User: Which surface of this HEPN domain-containing protein does the minibinder cover?

Target: MRTRDVDIHKAVDYLKRAEECKNAMYRSCDEREWNASVINAVHCAIAAADAFCIWKLGIRHAGERHEDAVRLFSQTAPEDDSIRKASKHLMELLNIKSESEYGENLMKEKNAILATKHAERLFDFVQNKILK

Starting binder: MTEVERRMVALEEEIARLRKEQRRLLLLALEAEDKAAGSGSPEDRRRAEALMAQVNAVANQQDRVRRQLSEAQEEYKRQQQ

Reply: It covers a patch built around the target's W55 to I59 and R71 to D80, with M1 and I8 at the edges. The binder's first helix runs across target L57, Q75 and R71, while its second lies against K56 and the loop around P78. All structures and outcomes here are computed by a prediction model, and real binding may differ. Each variant is compared with the reference, meaning the best design so far.

User: Binder Q22, in the first helix, rests on target L57 and hydrogen-bonds to the backbone of Q75 and T76. How does Q22L alter the interaction?

Reply: The predicted interaction is enhanced, and this variant becomes the reference. Leucine gives up the hydrogen bonds and sits against target K56 and L57, while binder L26, L27 and V55 gain contacts with target L57, I59 and P78, respectively. Nonpolar packing seems worth more here than the polar bonds.

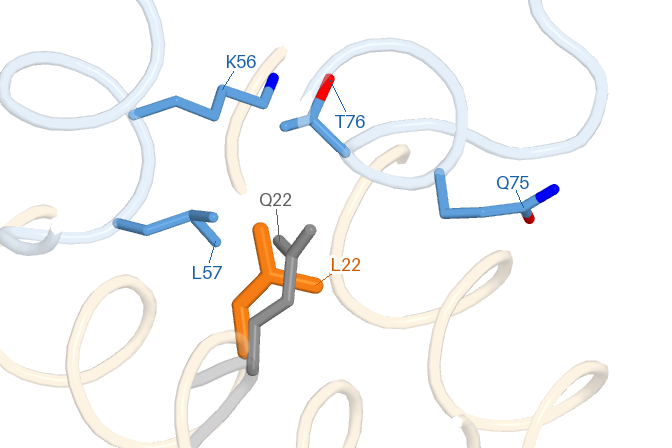
Q22L beside target K56, L57, Q75 and T76, with the old side chain gray, the new one orange and target residues blue. Here and below, any dashes link polar atoms that lie close in one sampled model; the text counts only contacts that most of the models share.

User: Binder R19 lies against target I8, K56 and L57 and hydrogen-bonds to the W55 backbone. Does R19F help, hurt or make no difference?

Reply: It hurts badly in the prediction, and no reliable bound arrangement emerges. There are no new contacts to interpret, but a rigid phenyl ring can supply neither arginine's flexible reach nor its hydrogen bond.

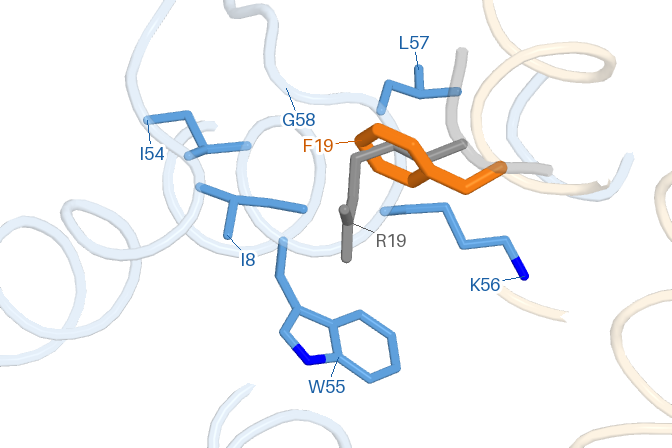
R19F with target I8, W55, K56 and L57.

User: In the second helix, binder N56 touches target P78 and E79, hydrogen-bonding to the latter's backbone and side chain, and binder A59 touches A77. What do N56Q and A59S together do to affinity?

Reply: They raise predicted affinity, and both join Q22L in the reference. Glutamine keeps the E79 backbone bond, loses the side-chain one and reaches target A77. Serine still touches A77 and adds hydrogen bonds to target K56 and the T76 backbone. Its small hydroxyl plausibly suits these polar partners, though neither replacement can be credited alone.

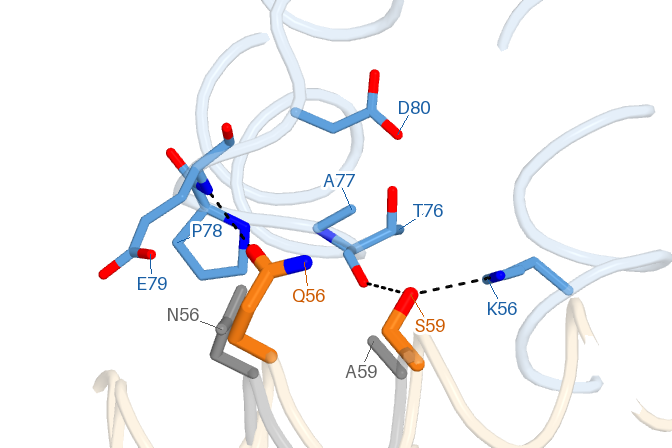
N56Q and A59S among target K56, T76, A77, P78 and E79.

User: Should R19M with Q56W go into affinity maturation? Binder R19 bonds to the target's W55 backbone, and Q56 to its E79 backbone.

Reply: No, the pair is predicted to undermine binding. Methionine preserves the packing on target I8, K56 and L57, and tryptophan spreads over A77 to D80, but both backbone bonds disappear. Packing alone apparently does not compensate.

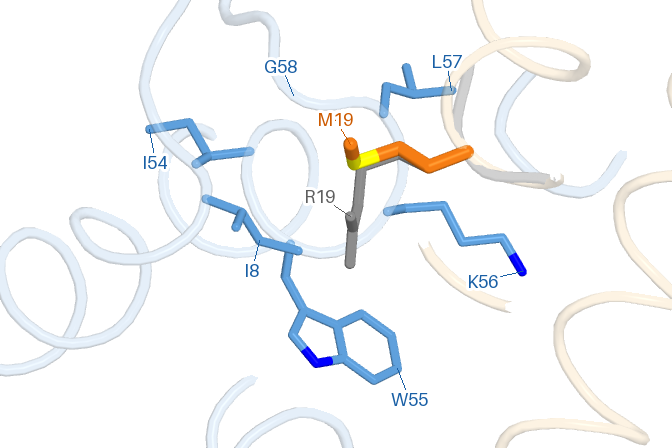
R19M near target I8, W55, K56 and L57.

User: Binder R23 bonds to the target's L57 backbone and leans on I59, while binder M52 covers Q75 and P78. How do R23P and M52G change the interaction?

Reply: It is greatly diminished in the model. Proline touches target L57 and I59 without the hydrogen bond, glycine only grazes P78, and binder R19 and Q62 each lose a contact with target K56. Both new residues tend to destabilize helices, which may compound the damage.

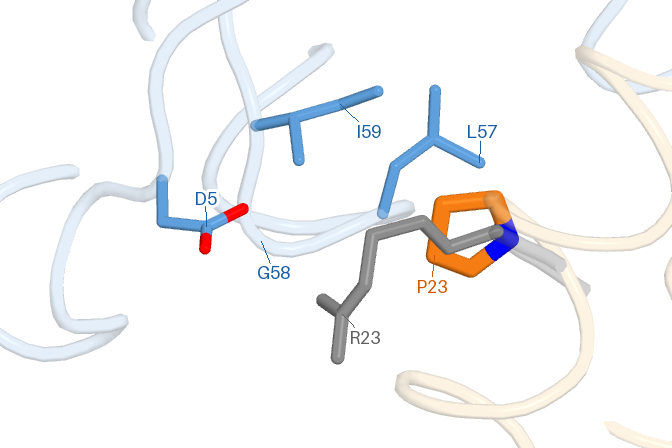
R23P near target D5, L57, G58 and I59.

User: How would you rate M52Y alone, where methionine lies on target Q75 and P78?

Reply: Neutral, by the prediction, so the reference keeps methionine. Tyrosine covers the same residues, although binder L30 loses touch with target Q75. This position seems to accept either large side chain.

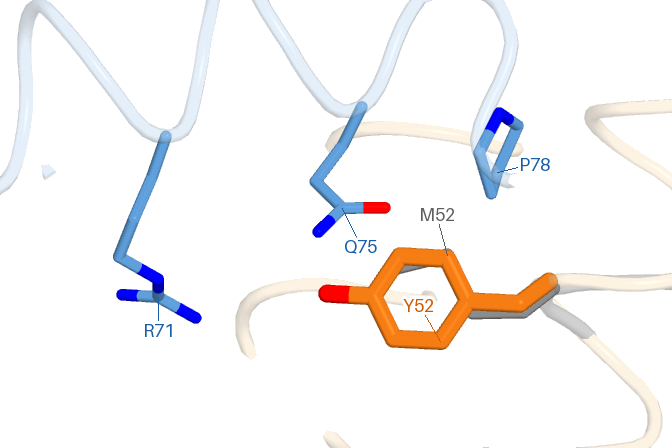
M52Y beside target R71, Q75 and P78.

User: Binder L27 just brushes target T3 and I59, and binder Q62 hydrogen-bonds to the backbone and side chain of target K56. What happens to affinity with L27G and Q62H?

Reply: Predicted affinity falls sharply. Glycine makes no lasting contact, and histidine rests on target W55 and K56 without hydrogen bonds. A new salt bridge from binder R23 to target D5 does not rescue it. The lost bonds to K56, a helix loosened by glycine, or both could be responsible.

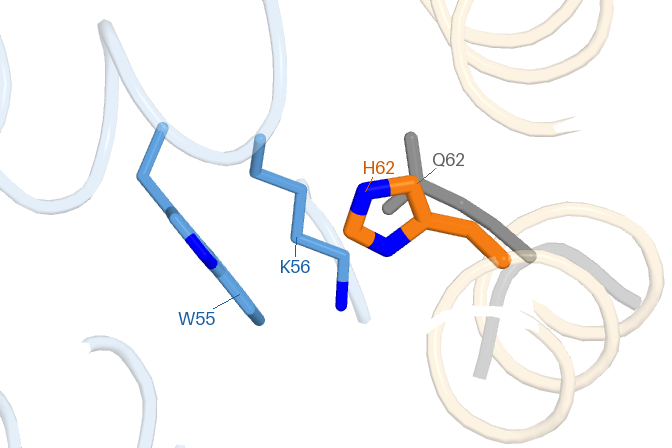
Q62H beside target W55 and K56.

User: Are L22E and L26F worth taking into maturation? Binder L22 sits on target K56 and L57, and L26 on L57, Q75 and T76.

Reply: No, they are expected to weaken binding severely. Glutamate keeps only target L57, placing a charge against a nonpolar side chain. Phenylalanine reaches I59 and L72 but leaves T76, and binder L30 loses its packing on target M1, R71 and Q75. The bulky ring may displace that part of the helix, though the two effects cannot be separated.

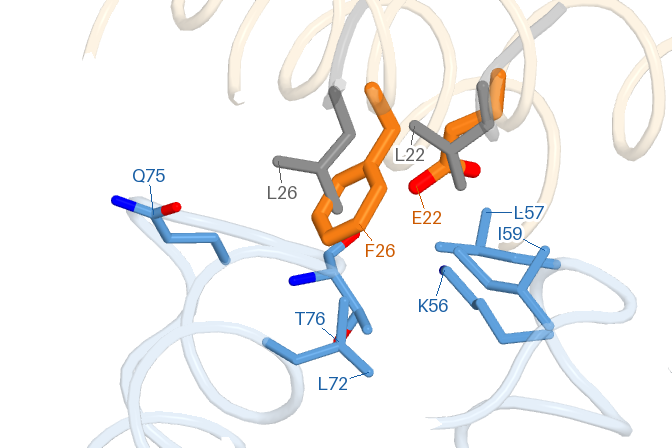
L22E and L26F among target K56, L57, I59, L72, Q75 and T76.

User: Binder L30 contacts target M1, R71 and Q75, and binder Q56 lies along A77 to E79. How do L30Y and Q56D affect the interaction?

Reply: The modelled interaction is much diminished. Tyrosine actually adds hydrogen bonds to target Q75 and the R71 and L72 backbone. Aspartate keeps the E79 backbone bond but loses A77 and brings a negative charge close to E79. That repulsion is a plausible cause, although tyrosine's bulk may also contribute.

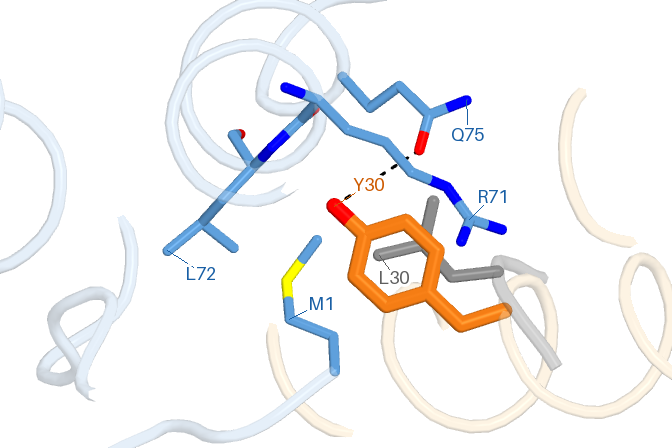
L30Y with target M1, R71, L72 and Q75.

User: Do R19Q and L22I help or hurt? Both original binder residues touch target K56 and L57, and R19 also reaches I8 and the W55 backbone.

Reply: They are predicted to hurt a great deal. Glutamine contacts target K56, L57 and G58 but misses I8 and the W55 bond, while isoleucine retains only L57. Binder Q62 also stops packing on target K56. Shorter reach at 19 and a different shape at 22 may both loosen the fit.

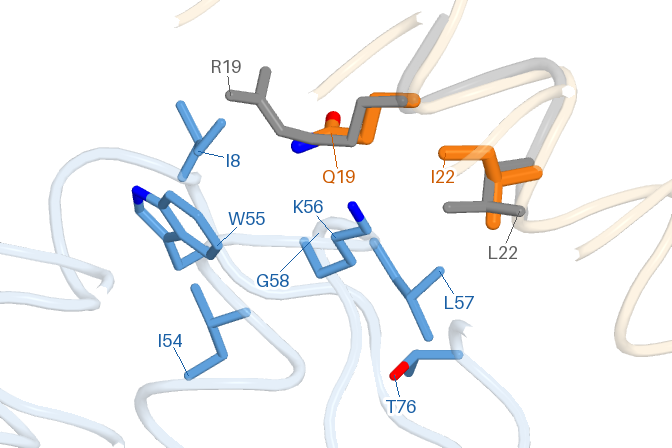
R19Q and L22I near target I8, W55, K56, L57 and G58.

User: Binder Q56 and R66 hydrogen-bond to the target backbone at E79 and W55, respectively. What do Q56L and R66L do to affinity?

Reply: They reduce it in the prediction. Leucine 56 touches only target P78, and leucine 66 stays on W55 without bonding. These exposed backbone groups probably favor polar partners.

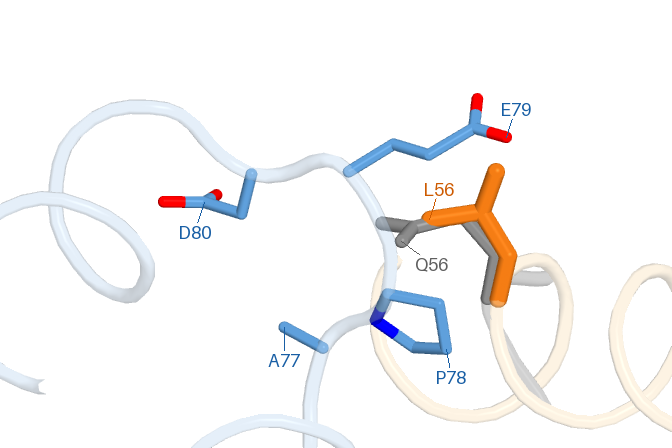
Q56L beside target A77, P78, E79 and D80.

User: Binder R19 and R66 both bond to the backbone of target W55. Should R19E with R66T go forward?

Reply: No, predicted binding is far poorer, and the model finds no dependable placement for the binder. Contacts therefore cannot explain the result, though reversing one arginine's charge and shortening the other plausibly leaves W55 without its partners.

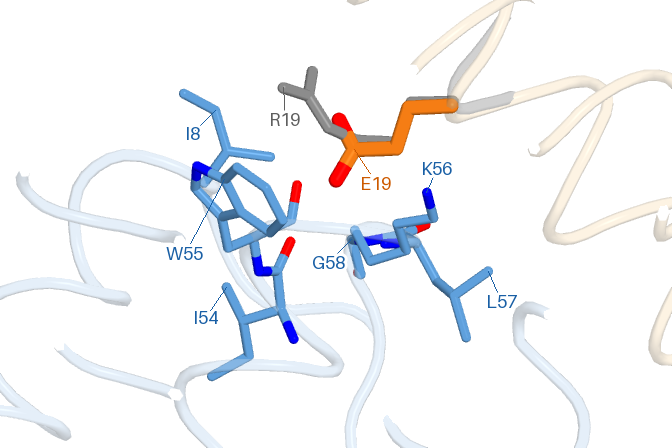
R19E, with the variant laid onto the earlier design's pose, near target I8, W55, K56 and L57.

User: Binder L30 rests on target M1, R71 and Q75, and its backbone bonds to R71. How does L30Q alter the interaction?

Reply: It leaves the predicted interaction about the same, so leucine stays. Glutamine keeps the R71 contacts, loses M1 and hydrogen-bonds to target Q75, as binder E33 now does too. Polar bonds seem to offset the lost packing. Binder L26 also leaves target T76, suggesting that contact is dispensable.

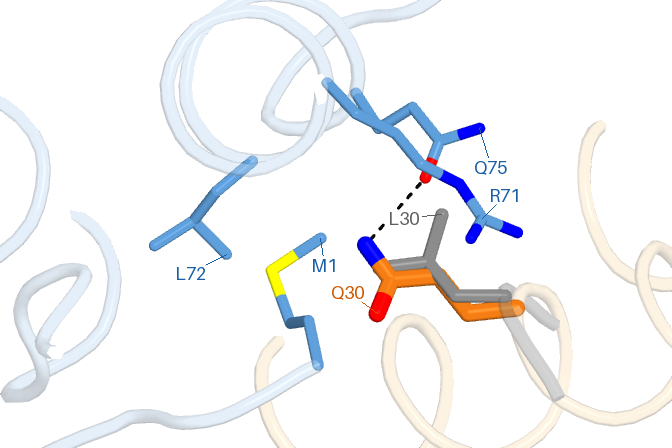
L30Q among target M1, R71, L72 and Q75.

User: Binder L22 lies on target K56 and L57, and R23 engages the L57 backbone and I59. How do L22W and R23W rate?

Reply: They hurt greatly in the model, and the binder adopts a different pose. Tryptophan 22 contacts target H66, E67, M91 and N95, while tryptophan 23 meets M91 and E92. Adjacent large rings probably cannot fit the original site around L57.

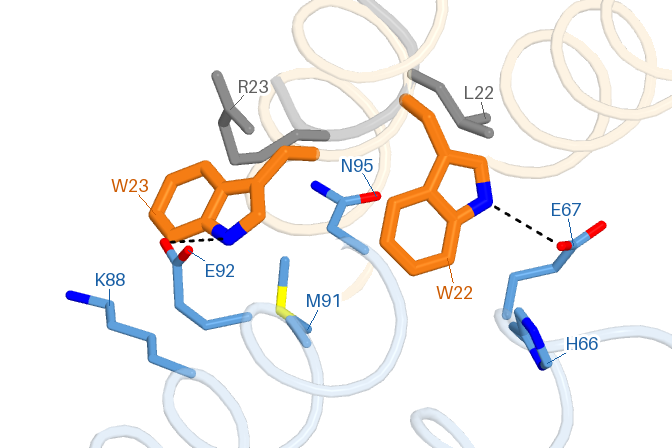
L22W and R23W, with the old binder laid onto the new pose, near target H66, E67, M91, E92 and N95.

User: What do L22I and E33D do to affinity? Binder L22 touches target K56 and L57, and E33 forms a salt bridge with R71.

Reply: They lower predicted affinity steeply. Aspartate keeps the salt bridge, but isoleucine again misses target K56. Binder Q62 loses its packing and backbone bond there, and S59 leaves target A77. Isoleucine's branch near the backbone may fit poorly, though this replacement is never tested alone.

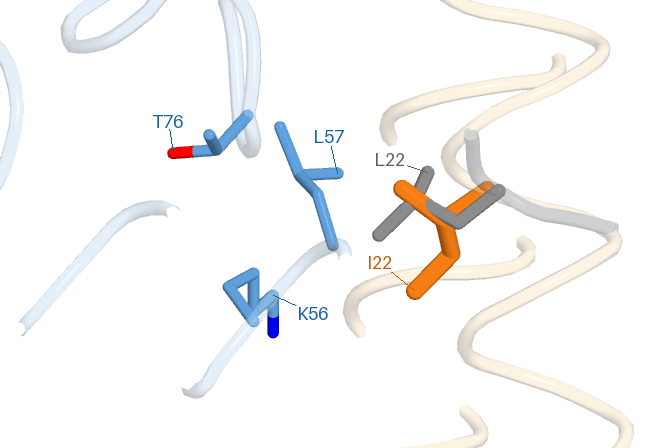
L22I beside target K56, L57 and T76.

User: Does L22P, replacing that same leucine on target K56 and L57, belong in a maturation round?

Reply: No, it is expected to undermine binding heavily. Proline hardly reaches target L57, binder R19 loses its packing on that residue, and R23 loses its backbone bond to it. A distorted first helix would explain why the neighbors suffer too.

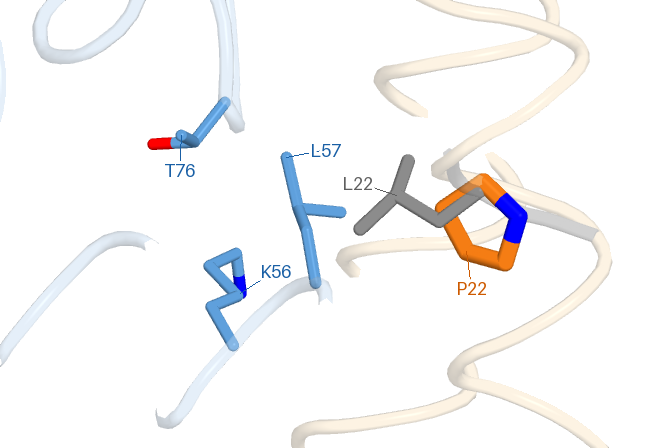
L22P beside target K56, L57 and T76.

User: Binder L26 contacts target L57, Q75 and T76, and R66 rests on W55 and bonds to its backbone. How do L26I and R66H change the interaction?

Reply: The predicted interaction is diminished. Isoleucine keeps target L57 and Q75 but not T76, histidine touches W55 without bonding, and binder M52 loses target Q75. The missing W55 bond may matter, as with R66L, but neither replacement is isolated.

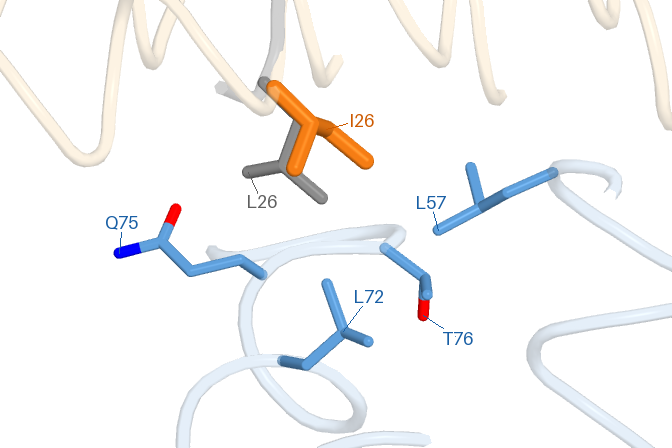
L26I among target L57, L72, Q75 and T76.

User: Which design is best overall, and what does this target want from a binder?

Reply: The best carries Q22L, N56Q and A59S. It is predicted to bind better than the start, with a confidently modelled interface.

Final binder: MTEVERRMVALEEEIARLRKELRRLLLLALEAEDKAAGSGSPEDRRRAEALMAQVQAVSNQQDRVRRQLSEAQEEYKRQQQ

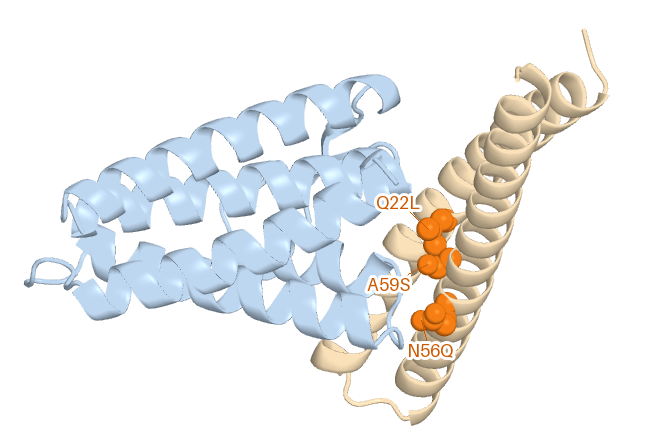
The whole final complex, with the target pale blue, the binder pale orange and side chains that differ from the start as orange spheres.

The predictions favor nonpolar packing on target L57, surrounded by hydrogen bonds to the target backbone. Binder position 22 does best with leucine, and leucine at 26 completes that packing. Arginine is favored at 19, where every variant with a replacement fares worse. Paired replacements also support, less directly, arginines at 23 and 66 and glutamine at 62, which bond to the backbone of target L57, W55 and K56, respectively.

Along target T76 to E79, the favored binder pair is uncharged and polar, with glutamine at 56 and serine at 59. Binder E33 and D34 form salt bridges with target R71, and D63 with K56, though their charges are never removed to test their worth. Position 30 tolerates leucine or glutamine, and 52 methionine or tyrosine.

The predictions argue against proline or glycine in these helices, bulky rings at binder positions 19, 22, 23 and 26, isoleucine at 22, negative charge beside target L57 or E79, and giving up the bonds to the W55 backbone.